# Nanobody variants against a Sphaerobacter PRC-barrel protein

The target is a PRC-barrel domain-containing protein from Sphaerobacter.

Target sequence: MSEHRADIHRGVPVVDSDGRGVGIVAGVREDDFLVHRLEACGIYIPKDAVARVESDRVVLSRGVTDIELERWPREMHWPISAGAGGADDFPS

Starting nanobody, numbered sequentially rather than by an antibody scheme: QVQLQESGGGLVQAGGSLRLSCAASGRTFGIRFMGWFRQAPGTEREFVAAISWRDGITYYADSVKGRFTISIDKAKNTVYLQMNSLKPEDTAVYYCAAFSRDSSGTLDLYWGQGTQVTVSS

Structure prediction before any mutation:
Amino acid sequence: MSEHRADIHRGVPVVDSDGRGVGIVAGVREDDFLVHRLEACGIYIPKDAVARVESDRVVLSRGVTDIELERWPREMHWPISAGAGGADDFPS
Amino acid sequence: QVQLQESGGGLVQAGGSLRLSCAASGRTFGIRFMGWFRQAPGTEREFVAAISWRDGITYYADSVKGRFTISIDKAKNTVYLQMNSLKPEDTAVYYCAAFSRDSSGTLDLYWGQGTQVTVSS
């Protein structure tokens, strides 16, 4: 299975293109996923920024410095709940 | 660098319980995140549970939610996995993992050696 991309799951480690730690997947949406970064605020990363999904980590196509320059949405003051019910707390 | 040692694995009957421990040693003040993965024969390693070291936020795979509980004891630099209502499909080698800063300041992912859990039907 050389192109298995459907395995981005909550709790999976995320590393950058150089193997440096970014964070942990906190939720998955249709076109992006929330990463709780270990030393910065949470960030929604588009799925097309994923270079590959390994069985035990998600590898991004960008380095951590480049991630900071992207205008991808940041998580607000508190994490958006990604629980079983979905996105009830989303502002609209 | 941080070193991880798992313990608490073994043979248990279906419906039973086990508690896994993972003790961190070495450069432990660099730890930011700890968790558990598992790998059964003929399968890929899969996420089980994880906990943020500072905030205590927990994460669970859907297959274990409600049955497994992850917790930490910061004074002992130890993470625990309480596994209840065990099923034969929980049979696997369980690996401890951590995101921790190394001596160069890089935040890296570290792995333990694994502990076998076997659930008999």

All structures and binding changes here are computed, not measured, and reflect how a structure prediction model rates each variant's interface.

## CDR3 and the surrounding contacts

The first variant changes the binder's leucine 107 to phenylalanine. This CDR3 leucine lies against the target's Gly21 and Leu38, and its backbone hydrogen-bonds to that of Gly21. Predicted affinity rises, and the variant becomes the running best. The ring keeps those contacts and also reaches the target's Glu39, so it probably helps by covering more surface.

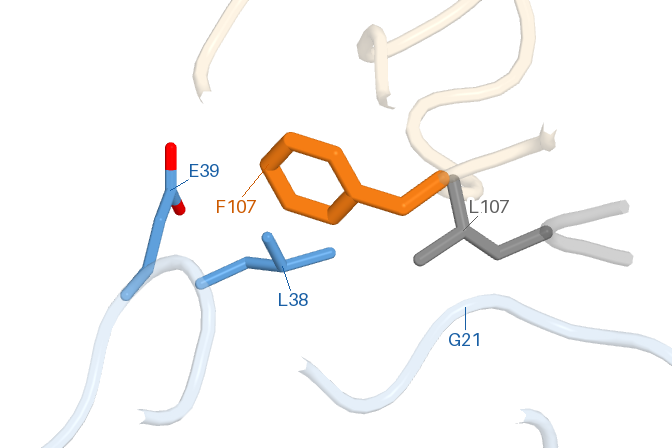
Leucine 107 to phenylalanine beside the target's Gly21, Leu38 and Glu39, with the old side chain gray, the new one orange and target residues blue. These views use one predicted model apiece and draw its polar contacts as dashes; the text follows the consensus of the predictions, so the two can differ.

Next come tyrosine 59 to isoleucine and phenylalanine 99 to tyrosine. The CDR2 tyrosine covers the target's Arg10, Gly11, Ile24 and Ala26 and hydrogen-bonds to His36, while the CDR3 phenylalanine sits among the target's Pro13, Val15, Gly21, Ile24 and Leu38. The pair ranks far lower, with no reliable binding arrangement. Two broad contacts change at once, so either could be responsible.

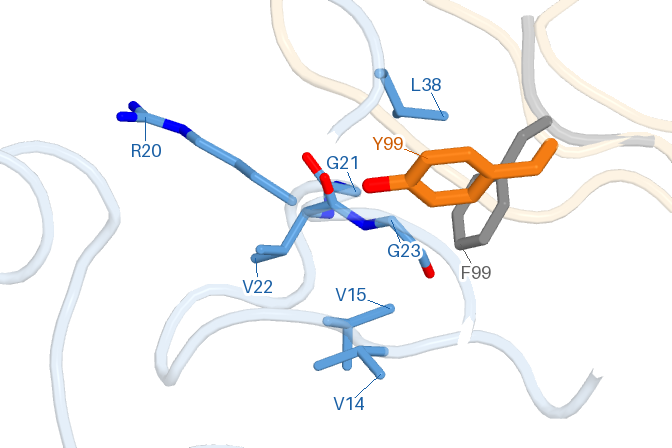
Phenylalanine 99 to tyrosine, overlaid on the earlier pose near the target's Val15, Gly21 and Leu38.

Another variant combines isoleucine 57 to valine, at a CDR2 residue that grazes the target's His36, with leucine 109 to phenylalanine, at a CDR3 residue resting on the target's Pro13. This is predicted to be severely damaging, and the model cannot place the binder with confidence. The ring may fit poorly against the proline, though the valine's share is unknown.

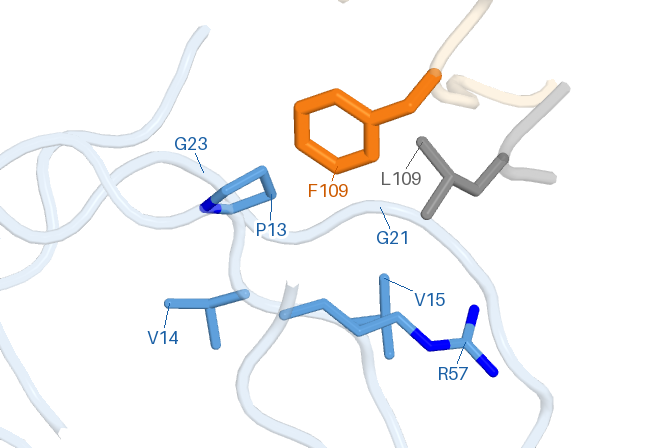
Leucine 109 to phenylalanine near the target's Pro13, Val15 and Arg57.

Alanine 50 to tyrosine enlarges a CDR2 residue that only brushes the target's Gly11. The variant ranks lower. The tyrosine does reach the target's Ile24, so the contacts alone do not explain the loss; a large ring may crowd the binder's neighbouring side chains.

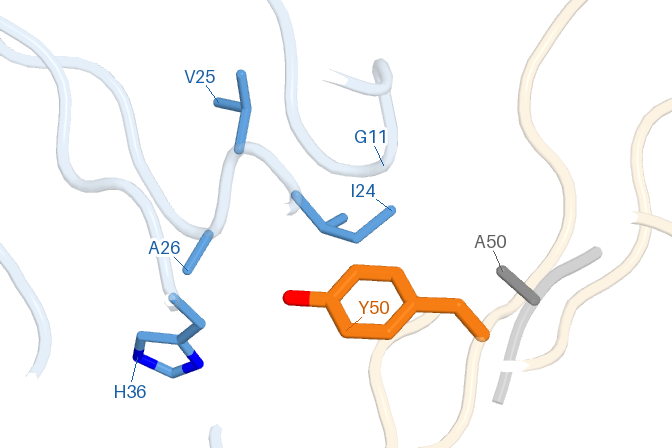
Alanine 50 to tyrosine beside the target's Gly11, Ile24 and His36.

Within CDR3, arginine 101 to lysine is paired with leucine 109 to tyrosine. The arginine forms a salt bridge with the target's Glu39, and the leucine meets its Pro13. Predicted affinity falls steeply, leaving no dependable pose. Lysine keeps the charge, which casts some suspicion on the ring at 109, but the effects cannot be separated.

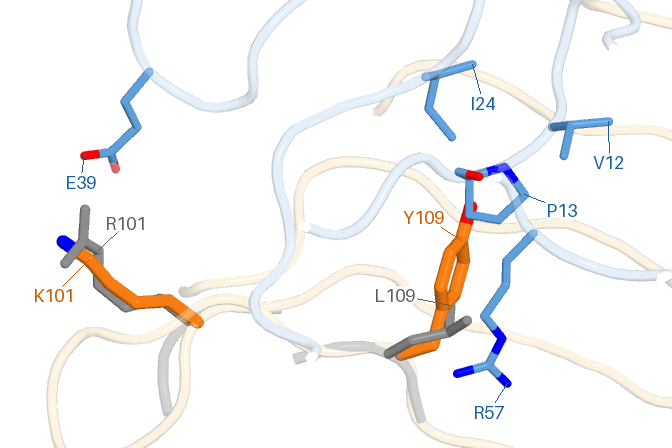
Arginine 101 to lysine and leucine 109 to tyrosine, overlaid on the earlier pose near the target's Glu39 and Pro13.

Arginine 32 to isoleucine then comes with leucine 109 to aspartate. The CDR1 arginine leans on the target's Leu38 and Glu39 and pairs with the glutamate's charge, while the leucine covers the target's Pro13. This variant ranks much lower and has no trustworthy pose. It removes a salt-bridging group and puts a charge at a nonpolar contact, and either could be costly.

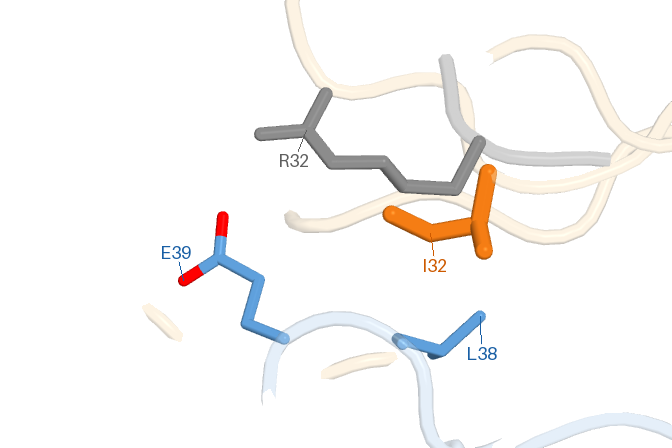
Arginine 32 to isoleucine, overlaid on the earlier pose beside the target's Leu38 and Glu39.

Phenylalanine 99 to tyrosine is now tried alone, in the patch formed by the target's Pro13, Val15, Gly21, Ile24 and Leu38. It is predicted to be highly damaging, with no convincing complex. The only addition is a hydroxyl, which probably finds neither room nor a hydrogen-bonding partner in this largely nonpolar site. It could by itself account for the earlier result with isoleucine at 59.

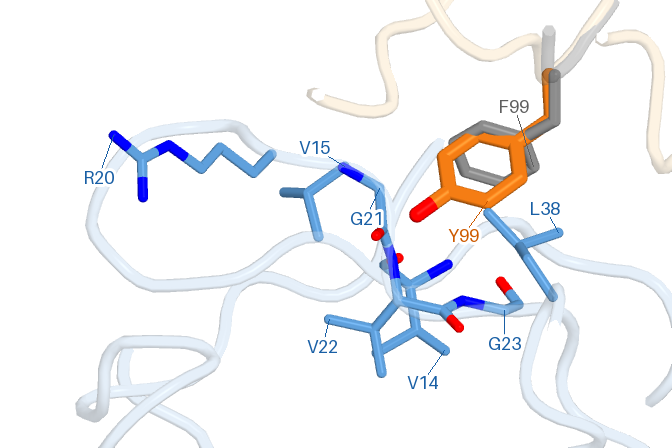
Phenylalanine 99 to tyrosine, overlaid on the earlier pose among the target's Val15, Gly21, Gly23 and Leu38.

## The CDR2 face and the edge of CDR3

Aspartate 55 to asparagine and tyrosine 59 to aspartate both lie in CDR2. The aspartate scarcely touches the target's Trp78, whereas the tyrosine spans its Arg10, Gly11, Ile24, Ala26 and His36. Together they rank far lower, and the binder's position becomes uncertain. Losing the broad aromatic contact seems the likelier cause, although neither substitution is isolated.

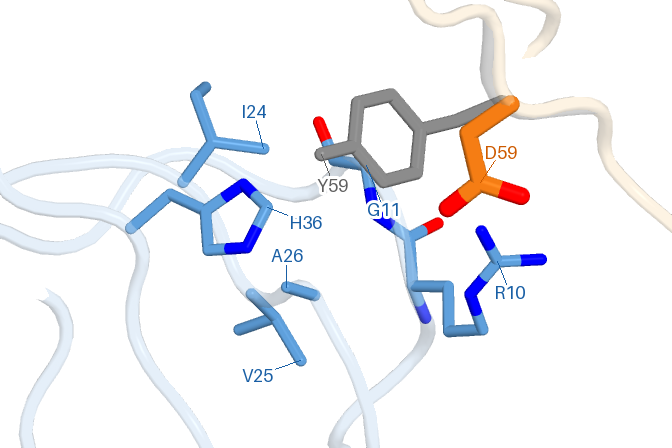
Tyrosine 59 to aspartate, overlaid on the earlier pose near the target's Arg10, Ile24 and His36.

Tyrosine 59 to isoleucine, on its own, replaces that same ring and the hydroxyl bonded to the target's His36. Predicted affinity falls, though the complex holds. Isoleucine still touches the target's Arg10 and Ala26, and the binder's Tyr60 gains a backbone hydrogen bond to Arg10. That apparently cannot make up for losing the target's Gly11, Ile24 and His36.

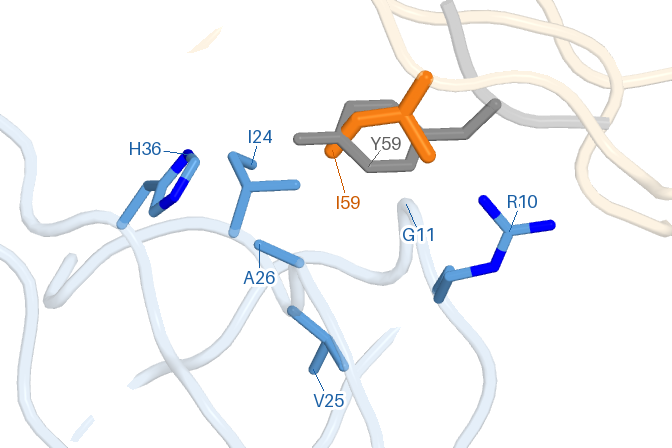
Tyrosine 59 to isoleucine beside the target's Arg10, Ile24, Ala26 and His36.

Tyrosine 59 to lysine puts a flexible, charged chain where the ring meets the target's Arg10 and Ile24. The variant ranks far below the running best, and no pose is well supported. Lysine gives up the flat packing surface, as isoleucine does, and may also be repelled by the target's Arg10.

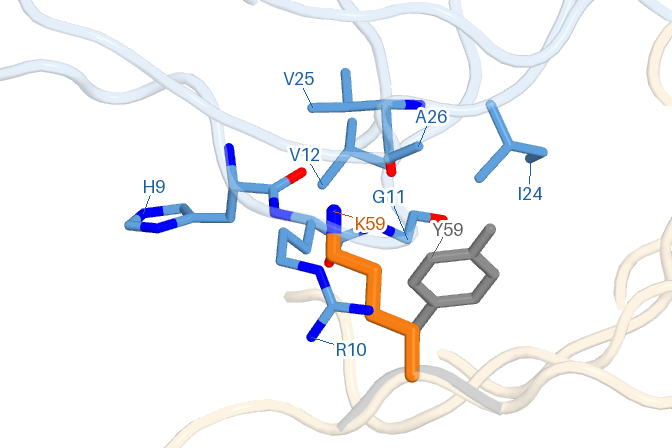
Tyrosine 59 to lysine, overlaid on the earlier pose near the target's Arg10, Gly11 and Ile24.

In CDR3, threonine 106 to isoleucine alters a residue lying against the target's Arg20. The substitution is predicted to be damaging. Isoleucine keeps that contact, but elsewhere the binder's Arg32 loses its salt bridge with the target's Glu39. A small rearrangement of the loops may be responsible, since the local contact explains little.

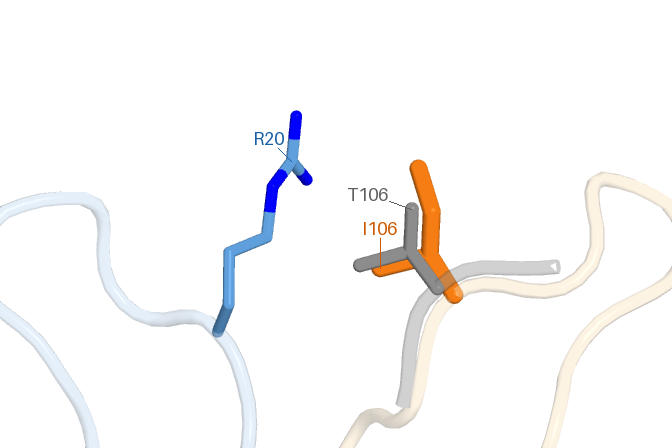
Threonine 106 to isoleucine beside the target's Arg20.

Isoleucine 57 to leucine is combined with tyrosine 59 to arginine. The isoleucine just skims the target's His36, to which the tyrosine hydrogen-bonds while covering the surface around Ile24. Predicted affinity falls sharply, and the model settles on no reliable complex. Arginine may share lysine's difficulty beside the target's Arg10, though the leucine could contribute.

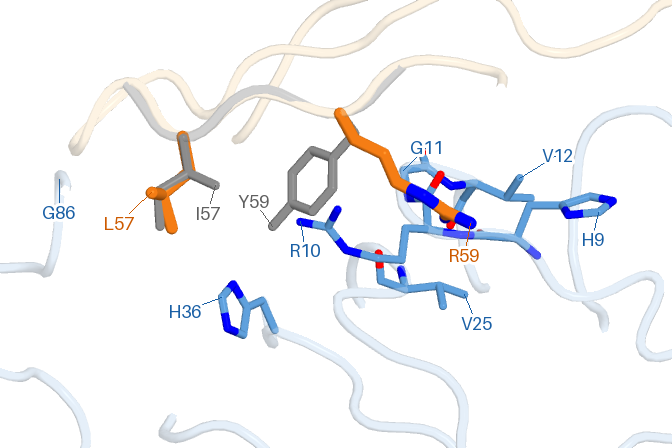
Isoleucine 57 to leucine and tyrosine 59 to arginine, overlaid on the earlier pose near the target's Arg10, Gly11 and His36.

## The loops around the target's Leu38, Pro13 and Ile24

Arginine 32 to tryptophan and phenylalanine 107 to valine change two residues that both touch the target's Leu38 and Glu39. The combination ranks lower. Tryptophan spreads over the target's Val22, Gly23, Arg37 and Leu38 but cannot form the salt bridge, and valine retains only the target's Gly21, backbone bond included. The binder's Phe33 and Phe99 also lose Leu38, so the new ring seems a poor trade for the packing and charge pairing given up.

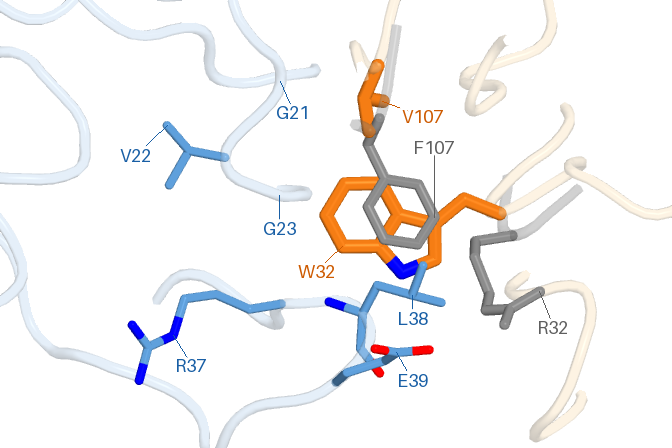
Arginine 32 to tryptophan and phenylalanine 107 to valine around the target's Gly21, Arg37, Leu38 and Glu39.

Leucine 109 to aspartate now appears alone, at the contact with the target's Pro13. It ranks far lower, without a credible pose. A short carboxylate is probably costly to bury against a proline ring, and the target's nearby Arg57 does not appear to compensate. This substitution could therefore explain the earlier loss when it accompanied isoleucine at 32.

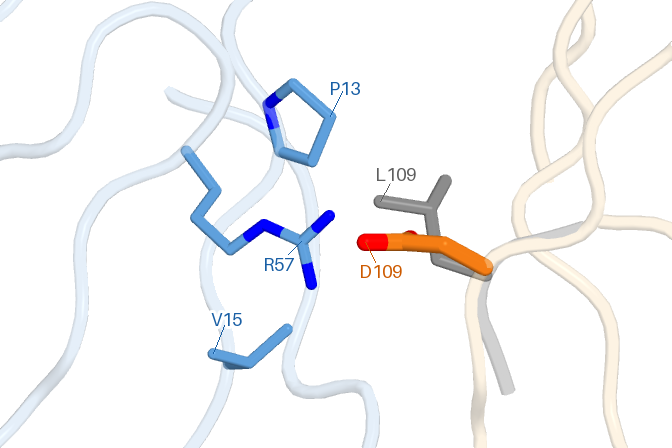
Leucine 109 to aspartate, overlaid on the earlier pose near the target's Pro13, Val15 and Arg57.

Tyrosine 59 to tryptophan and leucine 109 to phenylalanine enlarge the residues facing the target's His36 and Pro13, respectively. The pair is predicted to be very damaging, and the binding arrangement is again unresolved. Both sites may be sensitive to shape, but every variant with a ring at 109 carries a second substitution, so that reading stays tentative.

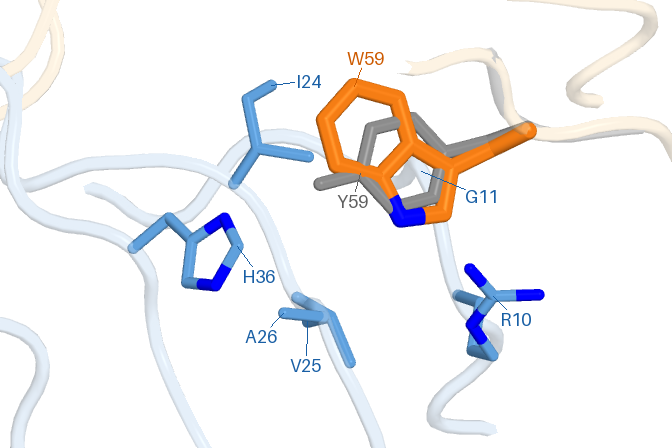
Tyrosine 59 to tryptophan, overlaid on the earlier pose near the target's Arg10, Ile24 and His36.

Phenylalanine 33 to leucine comes with aspartate 108 to tyrosine. The CDR1 phenylalanine contacts the target's Ile24 and Leu38, and the CDR3 aspartate lightly touches its Gly19. This variant ranks higher and becomes the running best. Leucine keeps only Ile24, and tyrosine still just grazes Gly19. The binder's Thr58 gains a backbone hydrogen bond to the target's Arg10, while its Phe99 loses Ile24. Better seating or the removal of a negative charge near an acidic target might help, but neither substitution can be credited alone.

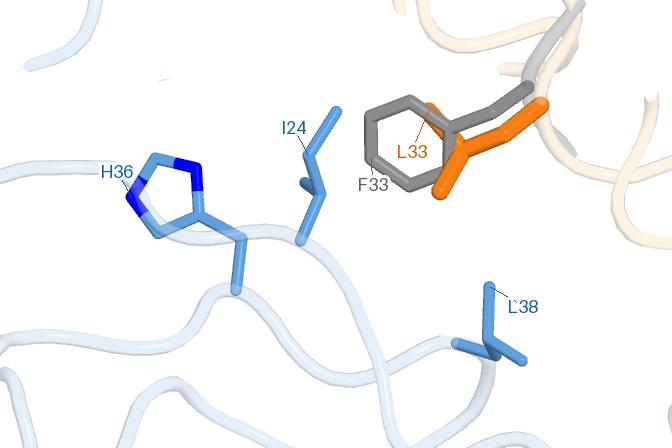
Phenylalanine 33 to leucine beside the target's Ile24, His36 and Leu38.

Phenylalanine 107 to arginine replaces the ring lying across the target's Gly21, Leu38 and Glu39. Predicted affinity falls a long way, and no firm pose emerges. Although arginine could in principle pair with the glutamate, the results with leucine, phenylalanine and valine suggest that this position mainly supplies nonpolar cover for the target's Leu38.

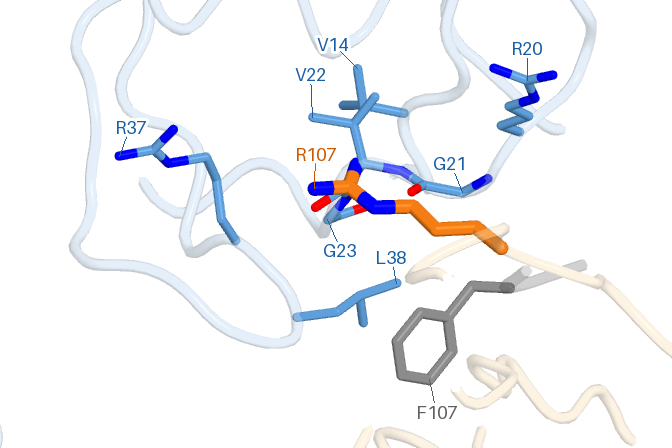
Phenylalanine 107 to arginine, overlaid on the earlier pose near the target's Gly21, Arg37 and Leu38.

Glycine 30 to serine in CDR1 and serine 100 to alanine in CDR3 change residues with no lasting target contact. The pair is predicted to be advantageous and is carried into the running best. Neither new residue makes a steady contact either. The binder's Leu109 now reaches the target's Arg57, while Thr58 loses its bond to the target's Arg10 and Phe107 keeps its backbone bond to the target's Gly21 but no longer packs there. The gain may come from loop conformation, as the contacts offer no clear explanation.

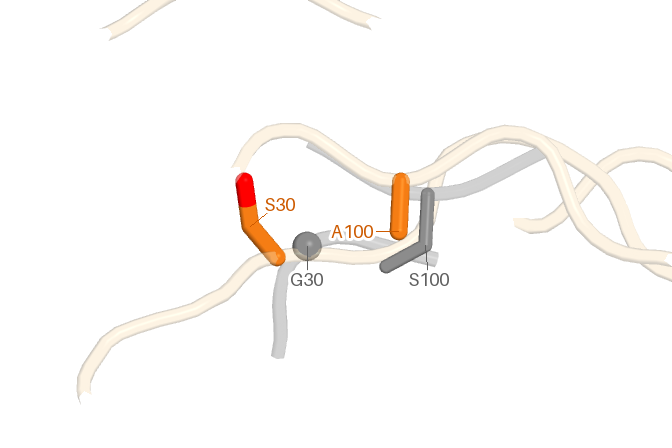
Glycine 30 to serine and serine 100 to alanine, with no target residue close enough to be drawn.

Alanine 50 to tyrosine is then joined by tyrosine 59 to lysine. In the running best, the alanine brushes the target's Ile24, and the tyrosine lies on its Ile24 and Ala26 and bonds to His36. The variant ranks much lower, and the binder shifts position. The new tyrosine only skims the target's Leu38 and Ile80, the lysine finds no stable partner, and the binder's Phe99 loses the target's Val15. A ring at 50 evidently does not stand in for the one at 59.

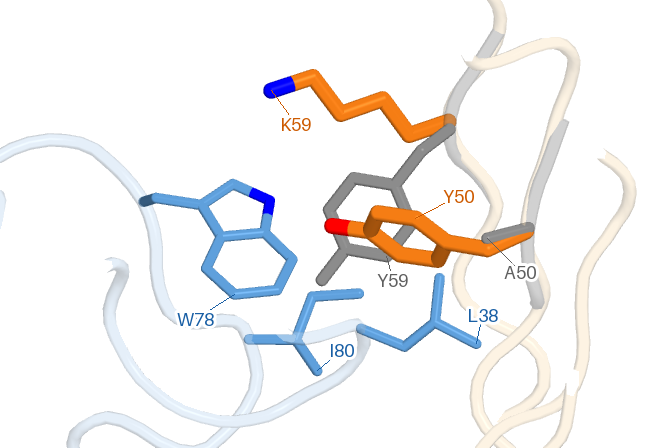
Alanine 50 to tyrosine and tyrosine 59 to lysine, with the old binder overlaid on the new pose near the target's Leu38, Trp78 and Ile80.

## What this target wants from a binder

The best design overall carries five substitutions: glycine 30 to serine, phenylalanine 33 to leucine, serine 100 to alanine, leucine 107 to phenylalanine and aspartate 108 to tyrosine. It ranks far higher than the start, and its interface is predicted with confidence.

Final sequence: QVQLQESGGGLVQAGGSLRLSCAASGRTFSIRLMGWFRQAPGTEREFVAAISWRDGITYYADSVKGRFTISIDKAKNTVYLQMNSLKPEDTAVYYCAAFARDSSGTFYLYWGQGTQVTVSS

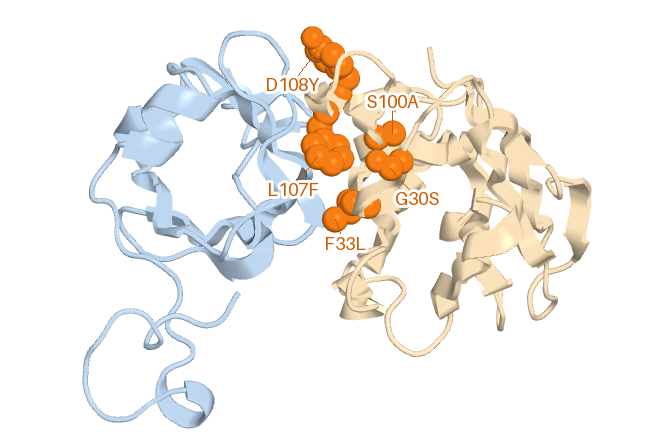
The final complex, with the target pale blue, the binder pale orange and side chains that differ from the start as orange spheres.

The predictions favor well-fitted nonpolar side chains in CDR3: phenylalanine at 99 among the target's Pro13, Val15, Gly21 and Leu38, leucine at 109 on its Pro13, and phenylalanine at 107 over its Leu38, with a backbone bond to Gly21. In CDR2 they favor tyrosine at 59, which both covers the target's Ile24 and Ala26 and hydrogen-bonds to His36. Small residues are preferred at 50 and 106, where alanine outranks tyrosine and threonine outranks isoleucine.

Around this core, the binder's Arg101 and framework Arg45 form salt bridges with the target's Glu39 and Asp56, respectively, and its Tyr108 ends up against the target's Gly19 and Arg20. Framework Phe37, Phe47 and Trp111 add packing. None of these is tested by a single substitution.

The predictions argue most strongly against a hydroxyl on the ring at 99 and against the charged residues tried at 59, 107 and 109. More tentatively, they also disfavor bulkier rings at 59 and 109.